# Designing a minibinder for an acyl-coenzyme A thioesterase 13-like protein

How can one small protein complement a surface where tyrosines and isoleucines lie among charged side chains and exposed backbone? It must cover nonpolar groups without stranding polar ones away from water. That is the problem posed by this site on the acyl-coenzyme A thioesterase 13-like protein of Atheta coriaria.

Target, possibly one domain of the protein: MAATTKAVSAIRNYLKNCSGFESILKNIKIISAGNGTCLAEYKVEQNATNVLGSLHGGFTATLVDATSTYALYCDQDEITPSVSLDMHMTYMKAANLGDEILIDAKTMRAGKNLAYLRVEVKNKQTGDLLAQALHTRFLLSEKSY

Starting 76-residue minibinder: MSERKLDQIARILARADGRPYLPFELAMALGEVTKEEFRDHPRLQRVVREYYDRHGDDLPPQHAAVLRQLLAQADQ

Predicted starting complex, target first:
Amino acid sequence: MAATTKAVSAIRNYLKNCSGFESILKNIKIISAGNGTCLAEYKVEQNATNVLGSLHGGFTATLVDATSTYALYCDQDEITPSVSLDMHMTYMKAANLGDEILIDAKTMRAGKNLAYLRVEVKNKQTGDLLAQALHTRFLLSEKSY
Amino acid sequence: MSERKLDQIARILARADGRPYLPFELAMALGEVTKEEFRDHPRLQRVVREYYDRHGDDLPPQHAAVLRQLLAQADQ
């Protein structure tokens, strides 16, 4: 409980202070984070939509990248910097302006050199699966930094 | 947070002294350091202040903010 509360607070504070590209995520709400997972909520805003009013696929990928990185942080006992190796997105259903979505990221396995994360994006009200992703991250040794 | 992890943070920051950036995971770990933990860890206090004094102007705003918040807690 306390460790989960600290992680949520740290992530929220980090996002609050973002500028540049990461600031597009400033309005996500971190619901829980800990034990290799991160659950976030986002209400689809105008700046995240394409010309048809649907959530932009690139914005969805950014949500996946960020929340899975937070999930991995919550899986590692020691500080273990990492970088993206690949991300595979599958888009199943559109989210529209004003929809509330849940982004549920989980660490599936973290080995010595690689971590595998899964993310599901769902409509909060209907439960519909909107997208899912697999994210592989390369774990950097402490010696490298 | 364990003493071992606080020591790891200090060690990584001391080694990163020549680089004006923080890995995300280090920034998050710094953000989880409590007021009491920071107060009770003189080495970490020294390393954070030295790093911030040297690189604070060159850091991304979100990273600089984490360090400023820690240092402000120590001054209370």

Every structure, gain, loss and tie here is computed rather than measured. Each mutant is made from the running best and compared with it, and replacements always refer to the binder.

## Helix 2 and the surrounding scaffold

Problem: What does F24Q do in helix 2?

Solution: It is predicted to be strongly deleterious, and the mutant has no reliable pose. F24 rests against target Y14, T69 and Y70, where a polar amide is probably a poor substitute for a nonpolar surface.

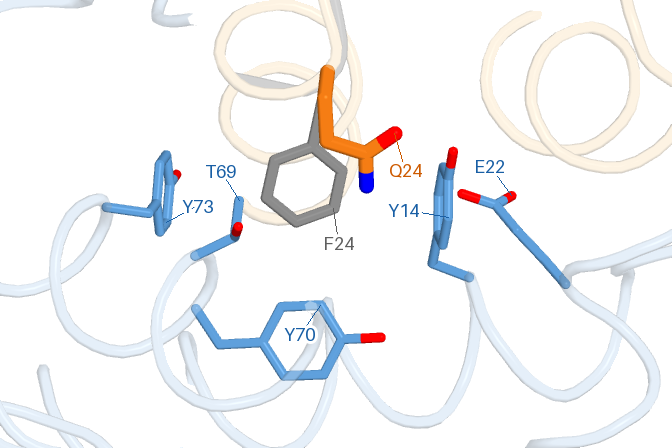
F24Q overlaid on the earlier pose near target Y14, T69 and Y70, with the old side chain gray, the new one orange and target residues blue. In every panel, a dashed line is a polar contact in that particular model; only those that persist from model to model count as bonds in the text.

Problem: Does L71I, in helix 5, matter?

Solution: It is predicted to be neutral and is not kept. Neither isomer makes lasting contact with the target.

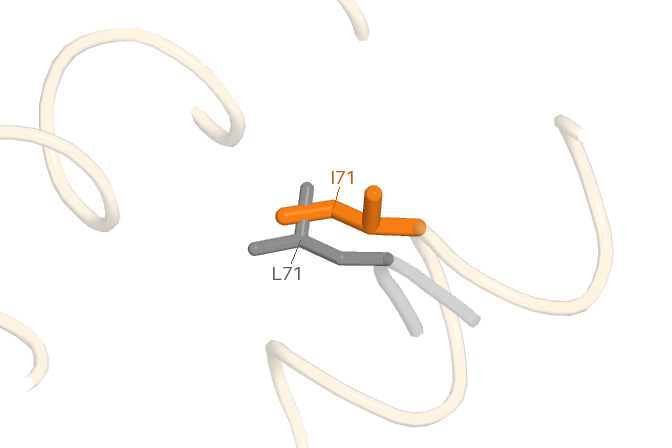
L71I, with no target residue close enough to draw.

Problem: What about P23I, in the loop before helix 2?

Solution: This mutant is a far poorer predicted binder and cannot be placed with confidence. P23 lies against target P81 and Y145. Isoleucine is also nonpolar, so proline's compact shape or backbone restraint may be what counts.

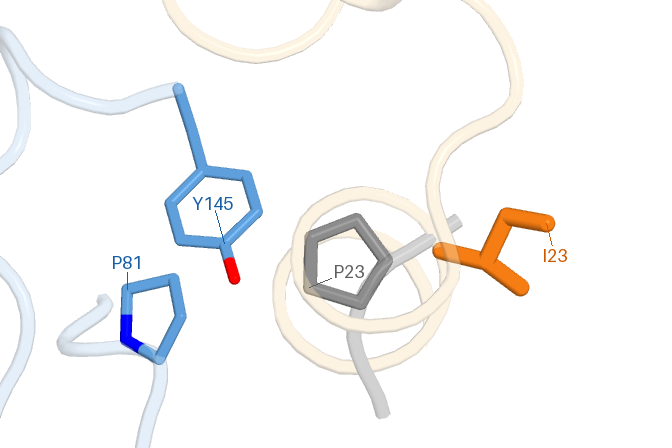
P23I overlaid on the earlier pose beside target P81 and Y145.

Problem: How does E25D/L26R/Q62K fare?

Solution: It is expected to reduce affinity sharply, leaving no trustworthy pose. Binder E25 contacts target Y73, T80 and P81 and hydrogen-bonds to S82, which a shorter aspartate may not reach. But L26, grazing target I79, and Q62, against target Y14, N17 and C18, both become positive, so the cause is unresolved.

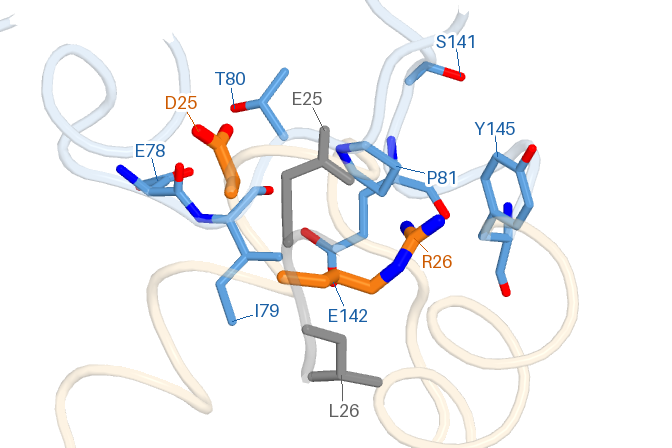
E25D and L26R overlaid on the earlier pose near target I79, T80 and P81.

Problem: What follows from M28Y, in helix 2?

Solution: It is predicted to impair binding severely, and no dependable pose emerges. M28 nestles among target A10, I11, Y14 and Y73, a space probably too tight for a rigid phenol ring.

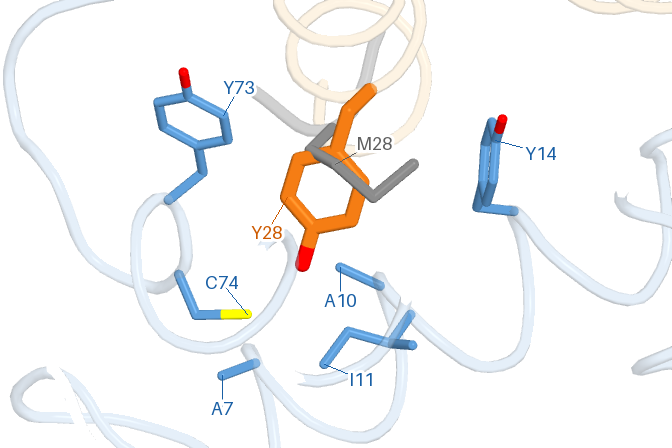
M28Y among target A10, I11, Y14 and Y73.

Problem: How does F24H compare with the running best?

Solution: It is predicted to diminish binding greatly, again with an uncertain pose. Histidine is aromatic but polar, so, together with the glutamine result, this suggests that target Y14, T69 and Y70 prefer a hydrophobic partner.

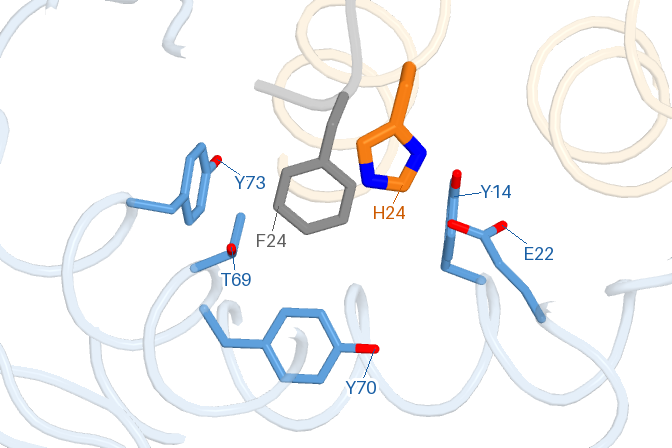
F24H overlaid on the earlier pose near target Y14, T69 and Y70.

## Helix 1 and the target's C-terminal end

Problem: What is the effect of R11I?

Solution: It is expected to leave affinity about unchanged and is set aside. The salt bridge to target E142 disappears, as do the contacts of binder I12 with E142 and binder P23 with target Y145. These appear dispensable here.

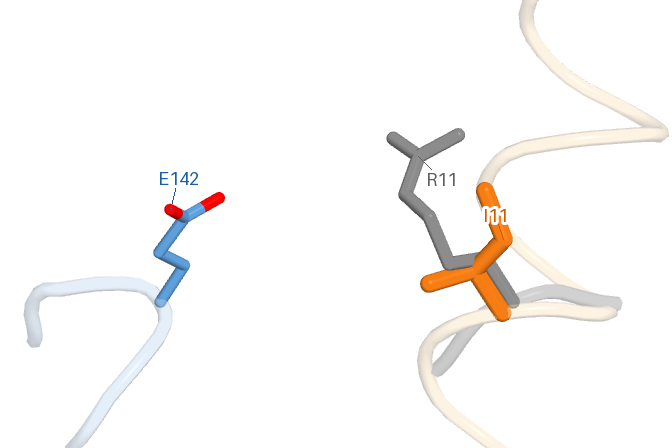
R11I beside target E142.

Problem: And A16L, further along the helix?

Solution: It is predicted to improve binding and becomes the running best. Alanine has no steady contact, whereas leucine brushes target Y145, while binder R15 loses its salt bridge to target E142. So light a touch does not readily explain the gain.

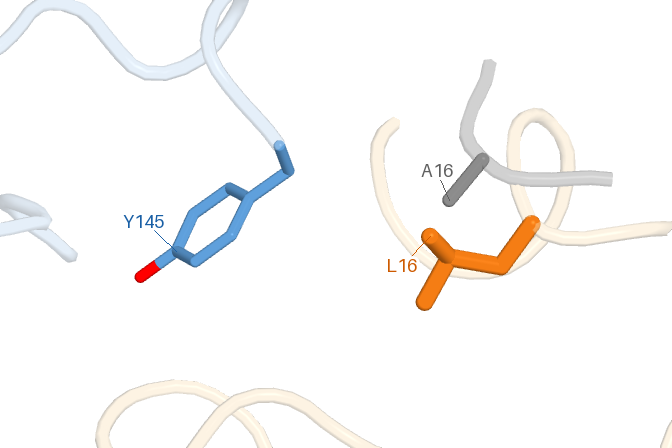
A16L beside target Y145.

## The central patch and its flanks

Problem: What happens with M28L?

Solution: The replacement is predicted to be beneficial and is carried forward. Leucine keeps target I11, Y14 and Y73, but gives up A10 and the backbone hydrogen bond to Y73. Binder K5 and E25 also lose contacts. Perhaps leucine, less flexible than methionine and smaller than tyrosine, fits at lower cost.

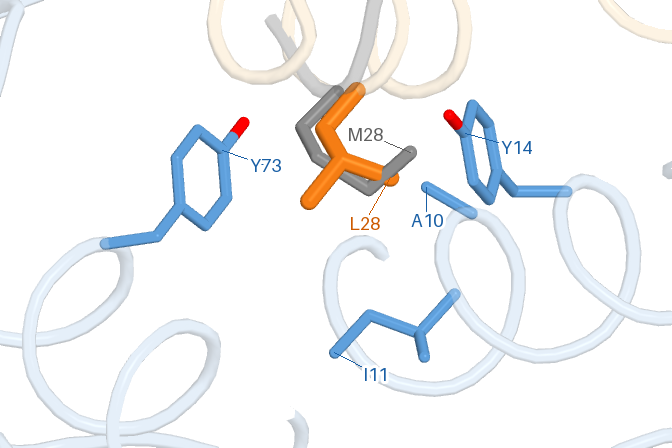
M28L among target A10, I11, Y14 and Y73.

Problem: What does I12M bring to helix 1?

Solution: Its predicted effect is neutral, so I12 stays. Methionine keeps target I79 and E142 and trades Y145 for P81, while binder E25 exchanges a hydrogen bond to Y145 for one to the target's S82 backbone. The trades seem to balance.

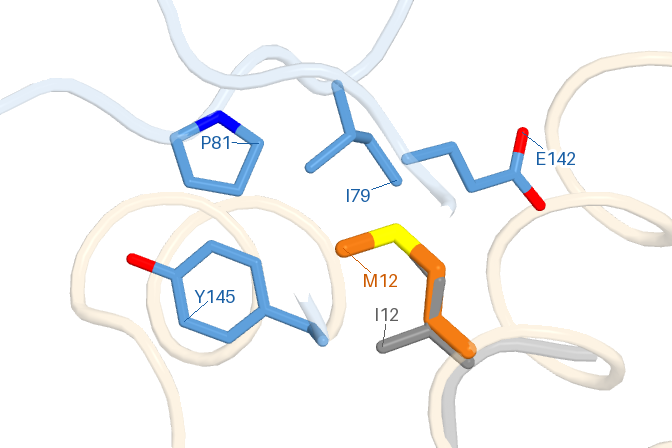
I12M near target I79, P81, E142 and Y145.

Problem: How does F24M/P61G/V66P turn out?

Solution: It is predicted to boost binding, and all three replacements join the running best. M24 covers target Y14, T69 and Y70 as phenylalanine did, consistent with a need for nonpolar character rather than a ring. In helix 5, G61 makes a backbone hydrogen bond to target S19, which proline simply leaned on. Position 66 stays clear of the target. No replacement can be credited alone.

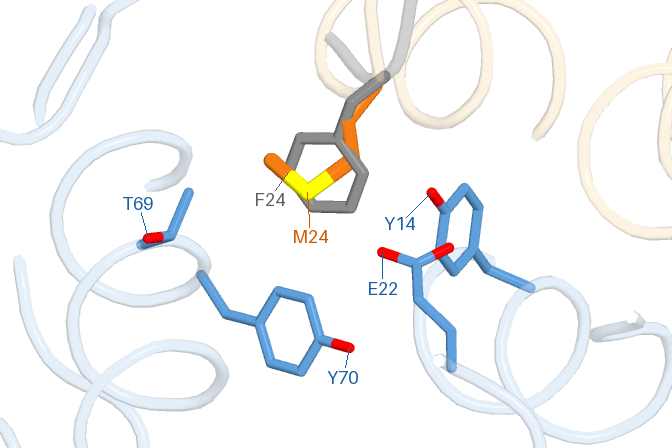
F24M against target Y14, T69 and Y70.

Problem: What should we expect from R11N/E25Y/L28T?

Solution: The combination is predicted to be highly deleterious, with no credible pose. Since binder R11 can lose its bridge to target E142 harmlessly, suspicion falls on the other two. Tyrosine removes the carboxylate that bonds to the target's S82 backbone, and threonine offers less nonpolar surface to target I11, Y14 and Y73.

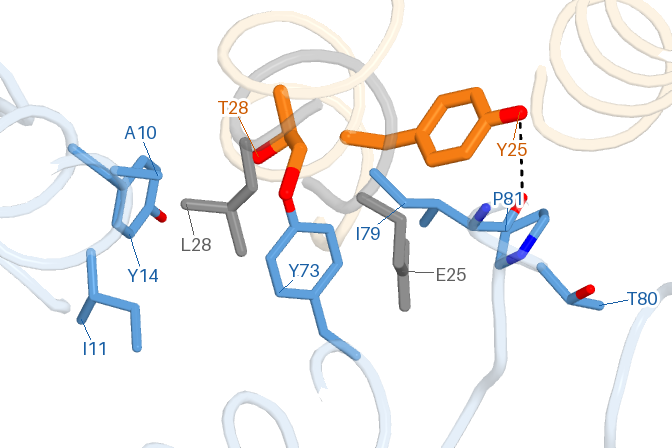
E25Y and L28T near target I11, Y14, Y73, T80 and P81.

## Around the rim of the interface

Problem: What does R15P do in helix 1?

Solution: It is predicted to impair binding and is dropped. In the running best, R15 again forms a salt bridge with target E142 and also hydrogen-bonds to the backbone of E142 and Y145. Proline keeps none of this and may distort the helix.

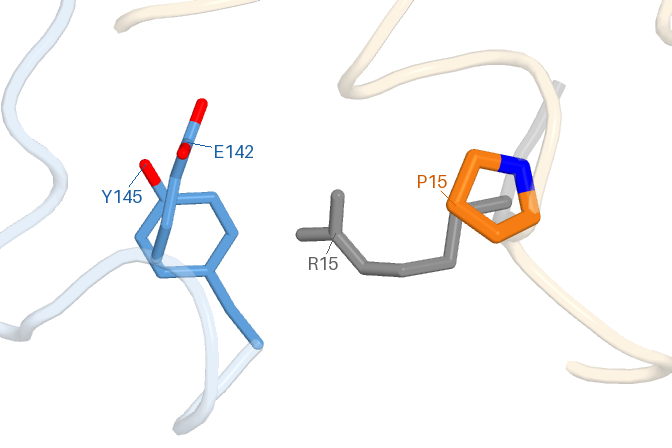
R15P near target E142 and Y145.

Problem: How does Q8V/A65S/R68Q compare?

Solution: It is a much poorer predicted binder. Valine loses Q8's hydrogen bond to the target's I79 backbone and only skims E78 and I79. Binder S65 adds hydrogen bonds to target N13 and N17, position 68 loses a faint touch on N17, and binder R15 loses its salt bridge. The missing I79 bond is a plausible cause, though not an isolated one.

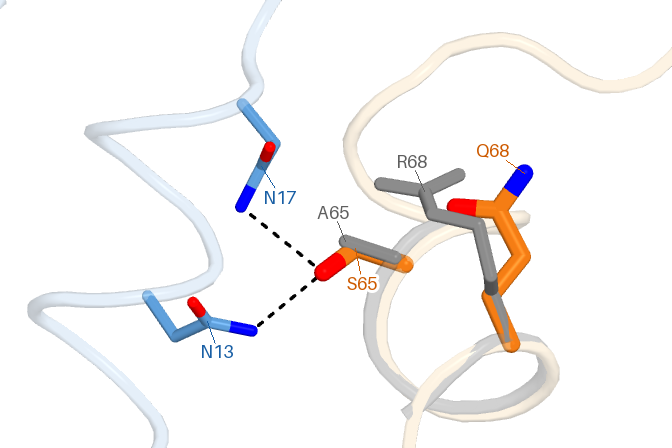
A65S and R68Q near target N13 and N17.

Problem: What about R4T/R15Y/A65S?

Solution: This mutant is expected to reduce affinity. T4 gives up the salt bridge to target E78, and Y15 lies against target Y145 without arginine's polar bonds. S65 again bonds to target N13 and N17, but appears only in combination, so its own effect is unknown.

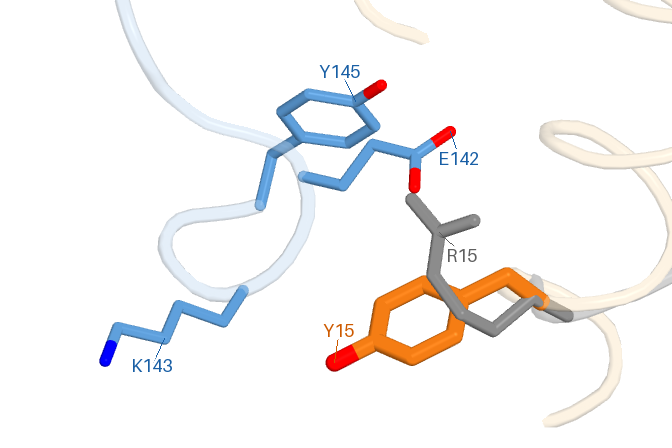
R15Y near target E142, K143 and Y145.

Problem: What comes of Q62Y, in helix 5?

Solution: It is predicted to diminish binding substantially. Tyrosine still contacts target Y14, N17 and C18, but loses glutamine's hydrogen bonds to target E22 and the S19 backbone. Binder G61 loses its bond to S19 too. The ring apparently cannot replace the amide's bonding geometry.

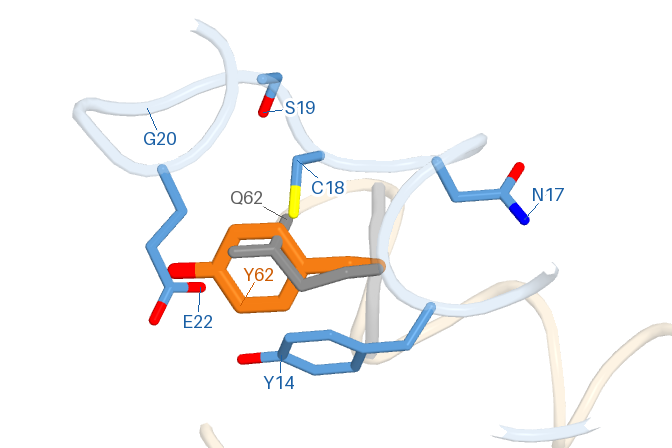
Q62Y near target Y14, N17, C18, S19 and E22.

Problem: How does R11Y/P23K/L28I fare?

Solution: It is predicted to be strongly deleterious. Y11 touches target E142 without a salt bridge, K23 keeps target P81 but loses Y145, and binder R15 loses its bonds to E142. I28 adds target A10 and Y70, so wider contact at one position guarantees nothing. Losing proline may matter, as with P23I, but the effects cannot be separated.

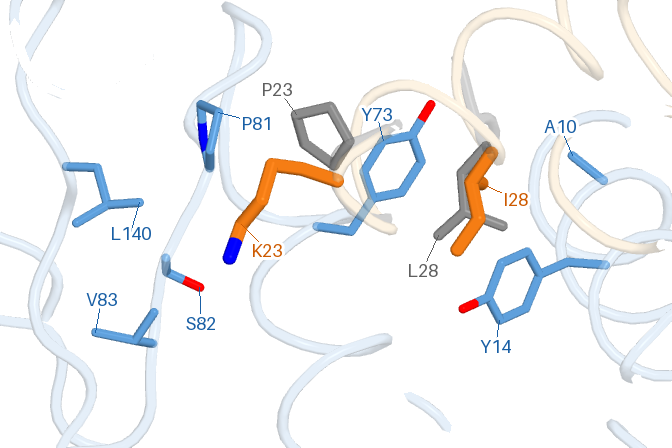
L28I and P23K near target A10, Y14, Y73 and P81.

## What the target asks of a binder

The overall best carries A16L/F24M/M28L/P61G/V66P. It is a far better predicted binder than the start, and its interface is modelled with confidence.

Final sequence: MSERKLDQIARILARLDGRPYLPMELALALGEVTKEEFRDHPRLQRVVREYYDRHGDDLPGQHAAPLRQLLAQADQ

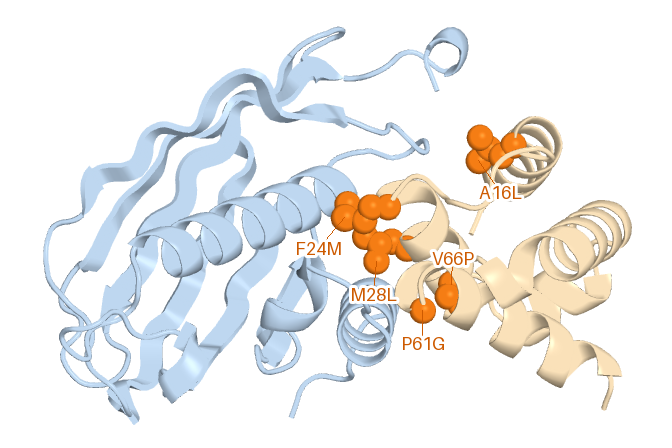
The final complex, with the target pale blue, the binder pale orange and side chains that differ from the start as orange spheres.

The predictions favor a nonpolar center on helix 2: methionine or phenylalanine at binder position 24 against target Y14, T69 and Y70, and leucine at 28 against target I11, Y14 and Y73. They disfavor polar side chains at 24 and tyrosine at 28.

Around that center, they favor binder P23 beside target P81 and Y145, leucine at 16, and polar groups that reach the target's backbone: R15 to E142 and Y145, and Q62 to S19 as well as the E22 side chain. Binder Q8 and E25, bonding to target I79 and S82, also look worth keeping, though they change only in combinations, as do the retained G61 and P66. Positions 11, 12 and 71 tolerate the single replacements tried. The predictions argue against proline at 15, tyrosine at 62, and assuming that an added contact means a better design.